# A nanobody against a HEAT repeat protein

The target is a HEAT repeat domain-containing protein from Chromobacterium vaccinii, possibly just one domain of it.

Target sequence: MQFLPEENYSKEEAKVISKSDDKLLICKMLTSLSNIDDFEWTQSFLLTHIGDEDLDINRCAIYGLAGVARNFGKIDKMKFQQAVLDIPAKHAEELEGVIQDALDDFAIYTQHGRLG

Starting nanobody (VHH): QVQLQESGGGLVQAGGSLRLSCAASGREDDIDVMGWFRQAPGKEREFVAAIFFRGGATKYVDSVKGRFTISRDNSKNTVYLEMNSLKPEDTAVYYCGAALSFMILYYHPSRMDYWGQGTQVTVSS

A model of the two together, with the target as the first chain:
């Protein structure tokens, strides 16, 4: 029997929300985006938000990518590493733990071992 | 378990060039990032450049961009720092550092797991 999770946001809703001024709503959308049944689109959308000027948006995009690894059983670890290296230095110290937690999640949920 | 051996330091006149080498041995296949740091007299050890072994990304401190280039040889055991247009303020002991795990704070000395012994670079005016 197939379990069908409730869809929280469509691709079109995600695009509209991402341009809003409502940071809490943006974060709610990013952290639940892995419910969309489209790995390539969802991963790509989340990756574009990792380098946002807003620290909370950085964090929520990273949480969303951990959800992608969990829900799809795969993630492009190289693209993730490249994206987080471009995070502004003013945010990097605060995000180190979140990034390491995401890398650990990737190792657990993709069965390809740890990144390092 | 990782040994890092720097070489290539020396005395050079301002505007000159030097090439530093750092050879890794022991657990070199486990290294994820290598970097160059430097320490001038009376100053803290500061970041200069890093290269990430997965993907080949390179990072530099702003003061050396366009003058220094970090690279890695085909054997993947040696990292180089090509230093061009050297200035007296580049005078320092240059250290090679290595870390076994990916991290985004590559510019903090505390994030390196292993260090070489250092090589002196002196730039005279």
């Amino acid at each position: 029997m197939q379990f069908l999770p409730e869809e929280n946001y469509s691709k079109e809703e995600a695009k509209v929300i991402s341009k809003s001024d409502d940071k809490l709503l943006i974060c709610k959308m990013l952290t639940s985006l892995s419910n969309i049944d489209d790995f390539e689109w969802t991963q790509s959308f989340l990756l574009t938000h990792i380098g946002d000027e807003d620290l909370d948006i950085n964090r929520c995009a990273i949480y969303g990518l951990a959800g992608v690894a969990r829900n799809f059983g795969k993630i492009d670890k190289m693209k993730f590493q490249q994206a987080v290296l471009d995070i502004p230095a003013k945010h990097a110290e605060e995000l180190e733990g979140v990034i390491q937690d995401a890398l650990d999640d990737f190792a657990i949920y993709t069965q390809h071992g740890r990144l390092g | 378990q990782v040994q890092l051996q720097e070489s290539g330091g020396g005395l050079v006149q301002a505007g000159g060039s030097l090439r530093l080498s750092c050879a890794a041995s022991g657990r070199e296949d486990d290294i994820d990032v290598m970097g160059w740091f430097r320490q001038a007299p009376g100053k803290e050890r500061e970041f200069v450049a890093a290269i990430f072994f997965r993907g080949g990304a390179t990072k530099y401190v702003d003061s050396v961009k366009g003058r220094f280039t970090i690279s890695r040889d085909n054997s993947k055991n040696t990292v180089y720092l090509e230093m061009n247009s050297l200035k007296p303020e580049d005078t320092a002991v240059y250290y090679c550092g290595a870390a076994l795990s990916f991290m985004i704070l590559y510019y903090h000395p505390s994030r390196m797991d292993y260090w070489g012994q250092g090589t002196q670079v002196t730039v005279s005016s």

The site is a helical surface running from target Met78 to Leu103. It mixes nonpolar residues such as Val84, Leu85, Ala92 and Ile99 with glutamines and the acidic Asp86, Glu93 and Glu96. The nanobody meets it with its CDR2 and CDR3 loops.

All structures and outcomes here are predictions, untested by experiment. Residues are numbered sequentially along each chain. Every mutation is in the binder, and each mutant is built from and compared with the incumbent, the best design so far.

## The CDR2 edge and the glutamates

What does G55L do in CDR2, where glycine only grazes target Met78?

The mutant ranks higher and becomes the incumbent. Leu55 rests against target Met78 and Gln81, and this added nonpolar contact probably outweighs the loss of a hydrogen bond from binder Lys59 to the backbone of target Leu85.

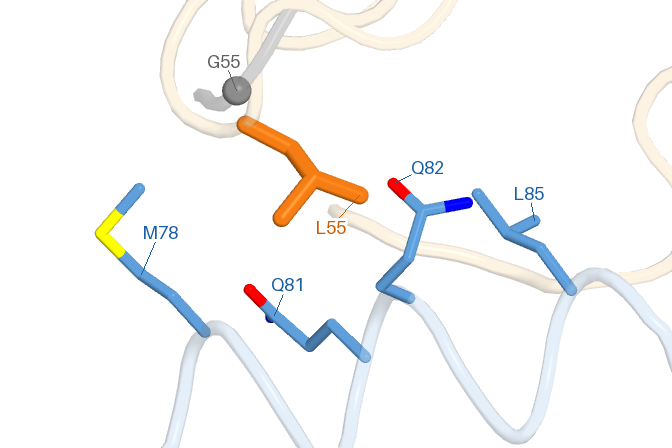
G55L is shown with the old residue in gray, the new one in orange, and target Met78, Gln81, Gln82 and Leu85 in blue. Throughout, dashed lines are the polar contacts of just the one model drawn; the discussion ignores those that don't recur across predictions.

What about H108Y/R111I in CDR3, where His108 hydrogen-bonds to target Glu93 and Arg111 forms a salt bridge with target Glu96?

Predicted affinity is far lower. Tyr108 keeps the hydrogen bond, and binder Phe102 and Met103 gain contacts, but Ile111 has no lasting partner. The missing charge pair is the likely cost.

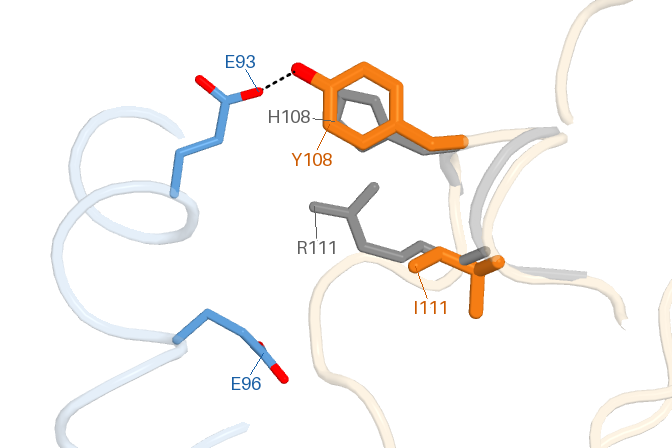
H108Y/R111I is shown with target Glu93 and Glu96.

## CDR3 and its CDR2 neighbors

How does L55K/L105A fare, given that Leu55 touches target Met78 and Gln81, and CDR3's Leu105 lies against target Ala92, Glu93 and Glu96?

It comes out far behind in the prediction and cannot be placed reliably on the target. Adding charge at one packing position and removing bulk at another could both contribute.

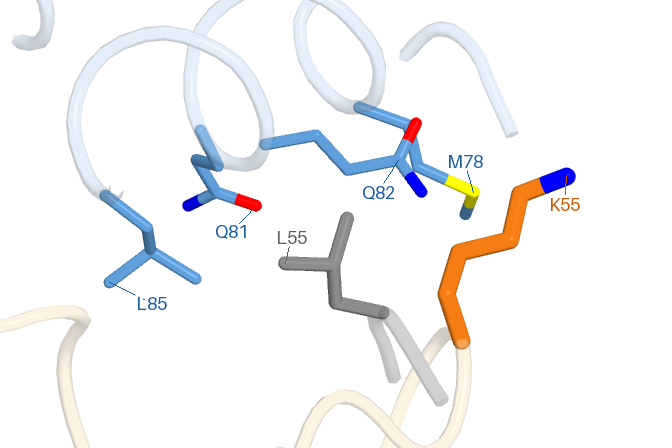
L55K is shown with target Met78, Gln81, Gln82 and Leu85.

What if M103S/L105R replaces that same Leu105 along with CDR3's Met103, which only brushes target Leu85?

The mutant ranks about level and is not kept. Binder Ser103 hydrogen-bonds to target Glu96, while Arg105 retains leucine's contacts and adds a salt bridge to that glutamate. Arginine's long carbon chain may stand in for leucine, but the new polar contacts bring no evident net gain.

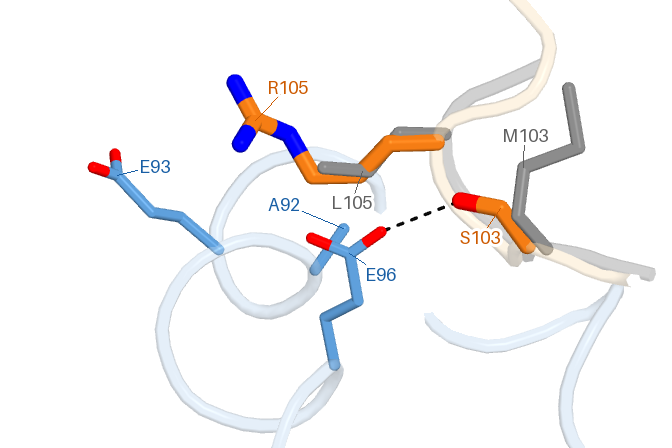
M103S/L105R is shown with target Ala92, Glu93 and Glu96.

What happens with F102R/R111L, when CDR3's Phe102 sits against target Gln81, Val84, Leu85 and Leu103, and Arg111 pairs with target Glu96?

It scores far below the incumbent, with no trustworthy binding geometry. A charge in a largely nonpolar patch and the removal of a salt bridge are both plausible causes.

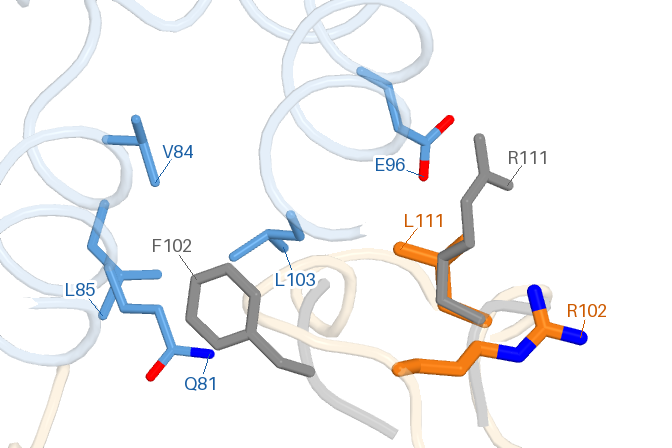
F102R/R111L is laid onto the incumbent's pose beside target Gln81, Val84, Leu85, Glu96 and Leu103.

How does L105G alone compare, at the leucine that covers target Ala92, Glu93 and Glu96?

It is expected to reduce affinity sharply. Gly105 makes no persistent contact, although binder Ile104 now touches target Glu96. The position seems to need a substantial side chain, and glycine may also loosen the loop.

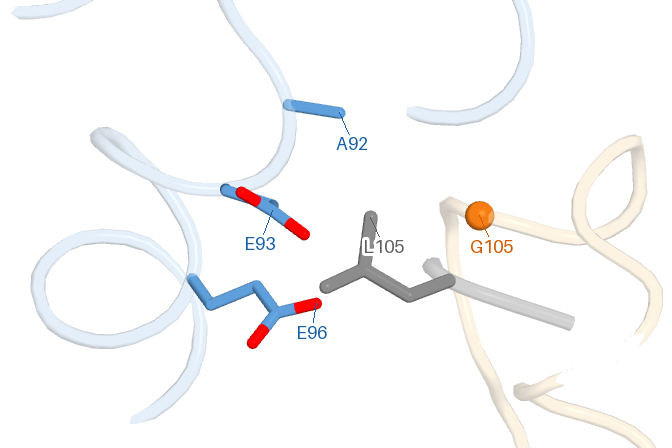
L105G is shown with target Ala92, Glu93 and Glu96.

## The patch around target Val84 and Leu85

What comes of F52L/I104L, where CDR2's Phe52 touches target Leu85 and CDR3's Ile104 meets target Val84, Ala92 and Ile99?

The pair ranks far lower, and its placement is uncertain. Both positions stay hydrophobic, which suggests that shape matters at one or both.

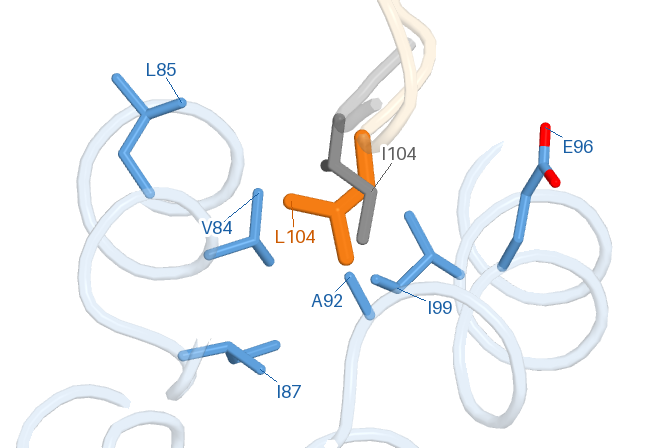
I104L is shown with target Val84, Leu85, Ile87, Ala92, Glu96 and Ile99.

And F52K/F102V, which changes both phenylalanines that touch target Leu85?

Predicted affinity is much lower, and no dependable pose emerges. Lysine brings charge to a nonpolar contact and valine has less reach than phenylalanine, so either could be responsible.

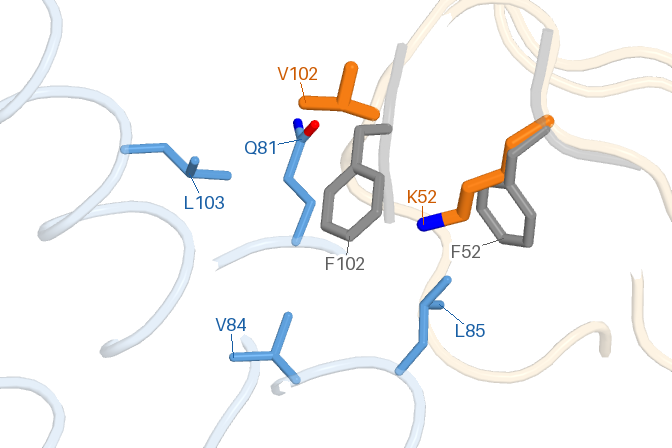
F52K/F102V is laid onto the incumbent's pose beside target Gln81, Val84, Leu85 and Leu103.

What does F52M/F102Y do to the same pair of rings around target Leu85?

This mutant also scores far below the incumbent, with a pose too doubtful to interpret. Flexible methionine may be a poor substitute for a flat ring, or tyrosine's hydroxyl may not fit the patch.

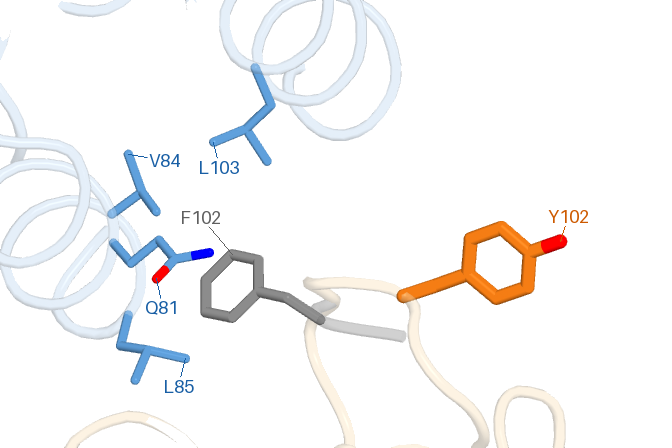
F102Y is laid onto the incumbent's pose beside target Gln81, Val84, Leu85 and Leu103.

Where does F102S/R111W land, replacing the ring on target Val84 and Leu85 and the arginine paired with target Glu96?

It lands far behind in the prediction and has no convincing pose. Serine probably leaves the patch uncovered, while tryptophan cannot supply arginine's charge.

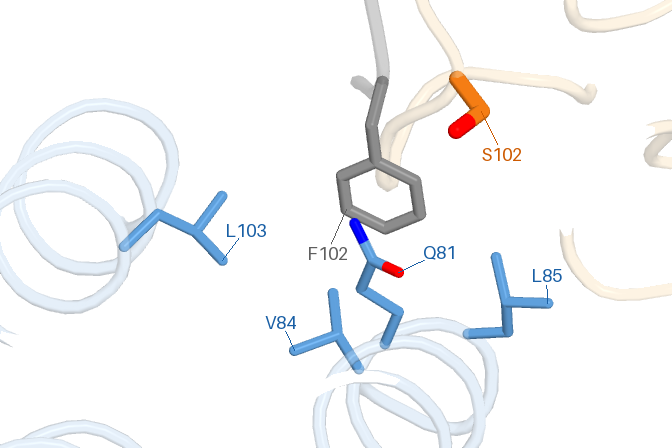
F102S is shown with target Gln81, Val84, Leu85 and Leu103.

## Around target Glu96

What does R111T do by itself, at the salt bridge to target Glu96?

It ranks far lower. Thr111 has no stable contact with the target, though binder Ile104 picks up one with Glu96. This single mutation points to the salt bridge as a major support of the modelled interface.

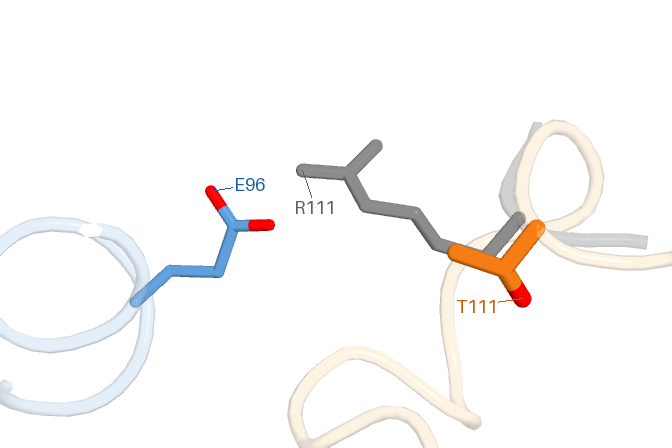
R111T is shown with target Glu96.

How about V33S/R111T, which changes that arginine together with Val33, a CDR1 residue with no regular target contact?

Predicted affinity is again far lower. Neither new residue engages the target, and the pose shifts: binder Lys59 regains its bond to the backbone of target Leu85, while binder Ile104 leaves target Ala92. Losing the salt bridge is probably enough to explain the result.

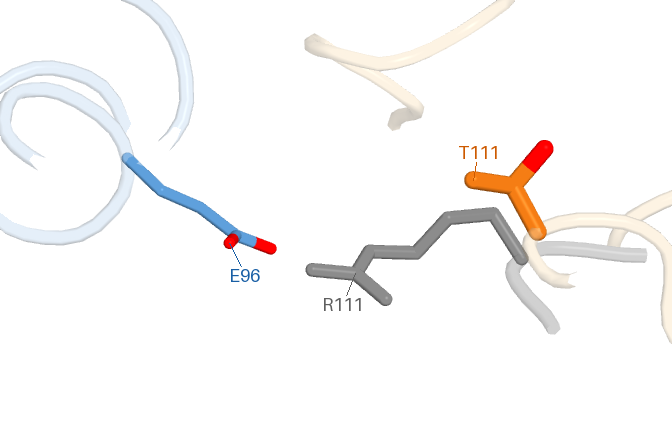
R111T is shown beside target Glu96.

What follows from F53L/M103S, when CDR2's Phe53 has no consistent target contact and Met103 only skims target Leu85?

The pair is expected to enhance affinity, and it joins G55L in the new incumbent. Leu53 stays out of contact, while Ser103 hydrogen-bonds to target Glu96. Binder Lys59 recovers its bond to the target Leu85 backbone, binder Ile104 also reaches Leu85, and the backbone of binder Phe102 bonds to target Gln100.

A small polar residue may help CDR3 settle against the helices. Yet M103S gave no net gain alongside L105R, and F53L could act indirectly, so neither mutation earns sole credit.

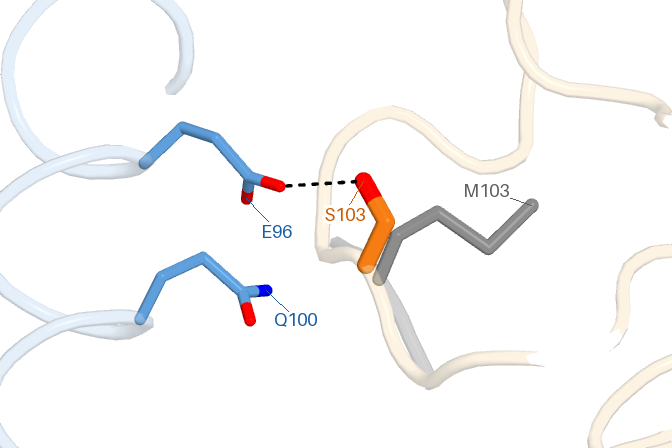
M103S is shown with target Glu96 and Gln100.

## Along the CDR3 loop

What does I104L do alone, where isoleucine now touches target Val84, Leu85, Ala92, Glu96 and Ile99?

It scores below the incumbent. Leu104 keeps a backbone hydrogen bond to target Glu96 and reaches Ile87, but no longer nestles against Val84 or Glu96. Binder Lys59 also loses its salt bridge to target Asp86. Isoleucine's branch near the backbone seems to fit this surface better.

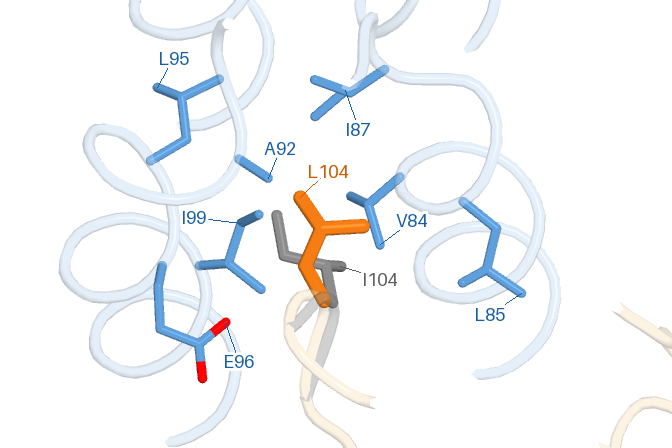
I104L is shown with target Val84, Leu85, Ile87, Ala92, Leu95, Glu96 and Ile99.

What about S101R, at a CDR3 serine with no sustained target contact?

The ranking is essentially unchanged, and the incumbent stays. Arg101 finds no partner either, so its charge presumably has little to act on.

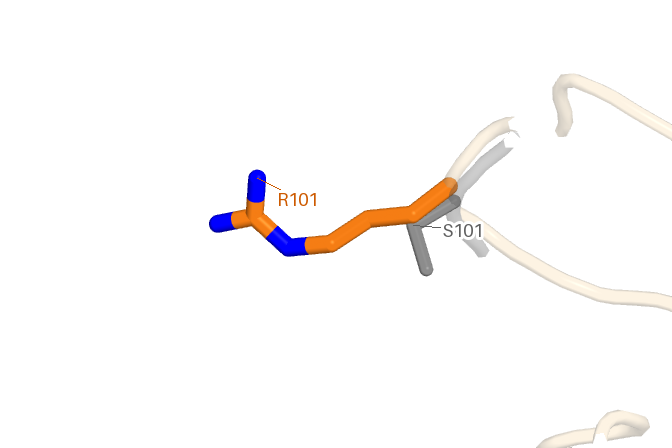
S101R is shown with no target residue near enough to draw.

How does I104Y/R111K fare, changing the isoleucine against target Val84, Leu85 and Ile99 and the arginine paired with target Glu96?

It comes out far behind in the prediction. Lys111 keeps the salt bridge, and Tyr104 makes hydrogen bonds to target Ala92 and Glu96 but loses Leu85. The bonds from binder Phe102 to target Gln100 and from binder Ser103 to target Glu96 disappear. The larger ring may displace the loop, though a cost from lysine cannot be excluded.

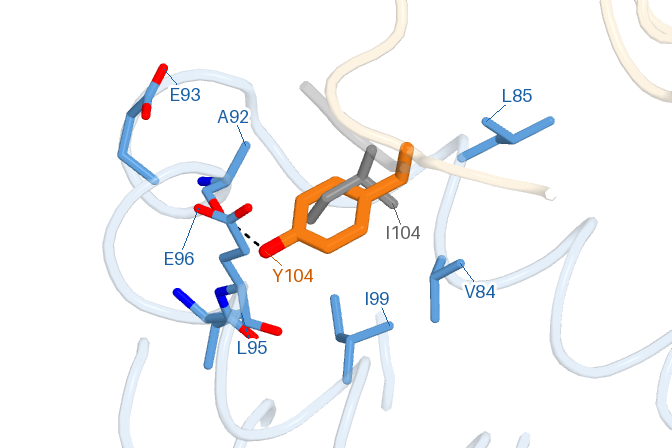
I104Y is shown with target Val84, Leu85, Ala92, Glu93, Leu95, Glu96 and Ile99.

What happens when F102S/S103N replaces the ring on target Val84 and Leu85 and the serine bonded to target Glu96?

The mutant ranks far lower, and its position on the target is unresolved. Loss of the ring is a likely cause, in line with the other Phe102 mutants, but asparagine's share is unknown.

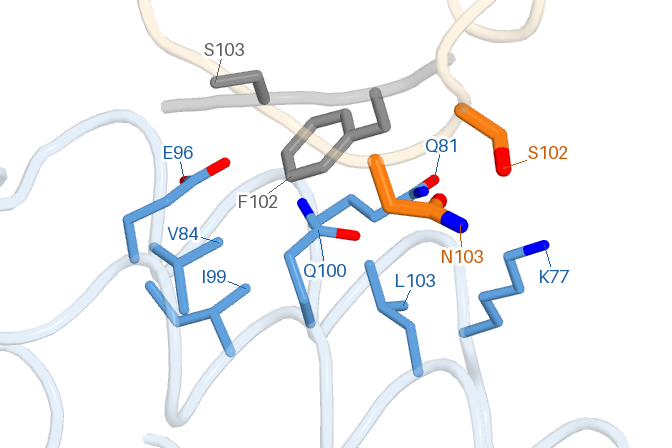
F102S/S103N is laid onto the incumbent's pose beside target Lys77, Gln81, Val84, Glu96, Ile99, Gln100 and Leu103.

## The whole interface

The best design overall is F53L/G55L/M103S. It ranks far above the starting nanobody, and its interface is predicted with confidence.

Final sequence: QVQLQESGGGLVQAGGSLRLSCAASGREDDIDVMGWFRQAPGKEREFVAAIFLRLGATKYVDSVKGRFTISRDNSKNTVYLEMNSLKPEDTAVYYCGAALSFSILYYHPSRMDYWGQGTQVTVSS

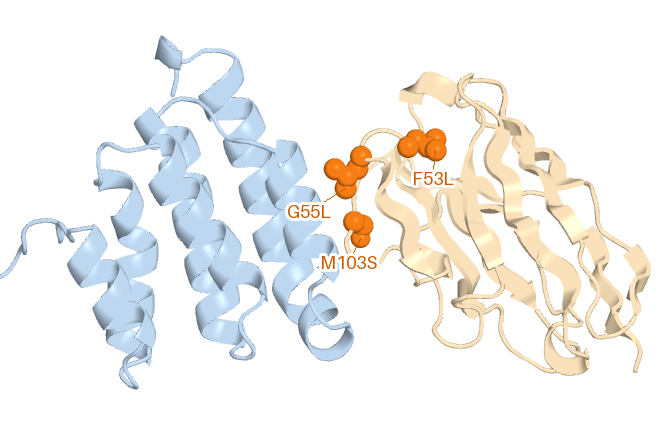
The final complex has the target in pale blue, the binder in pale orange, and the side chains changed by F53L/G55L/M103S as orange spheres.

The predictions favor a closely fitted nonpolar cover for target Val84, Leu85 and Ile99, supplied by binder Phe52, Phe102, Ile104 and Tyr106. Isoleucine is preferred to leucine at 104. Both phenylalanines are best kept, although neither is ever changed alone. On either side, the binder benefits from leucine at 55, against target Met78 and Gln81, and a sizeable side chain at 105, across target Ala92, Glu93 and Glu96.

Around this core, the favored design gives the target's acidic residues polar partners: Arg111 and Ser103 for Glu96, His108 for Glu93, and Lys59 for Asp86. The evidence is strongest for Arg111, while Ser103 is favored only in combination with Leu53.

The predictions argue against removing the charge at binder position 111, stripping the side chain from 105, or treating similar hydrophobic residues as interchangeable in the core. Extra positive charge that finds no partner brings no predicted benefit.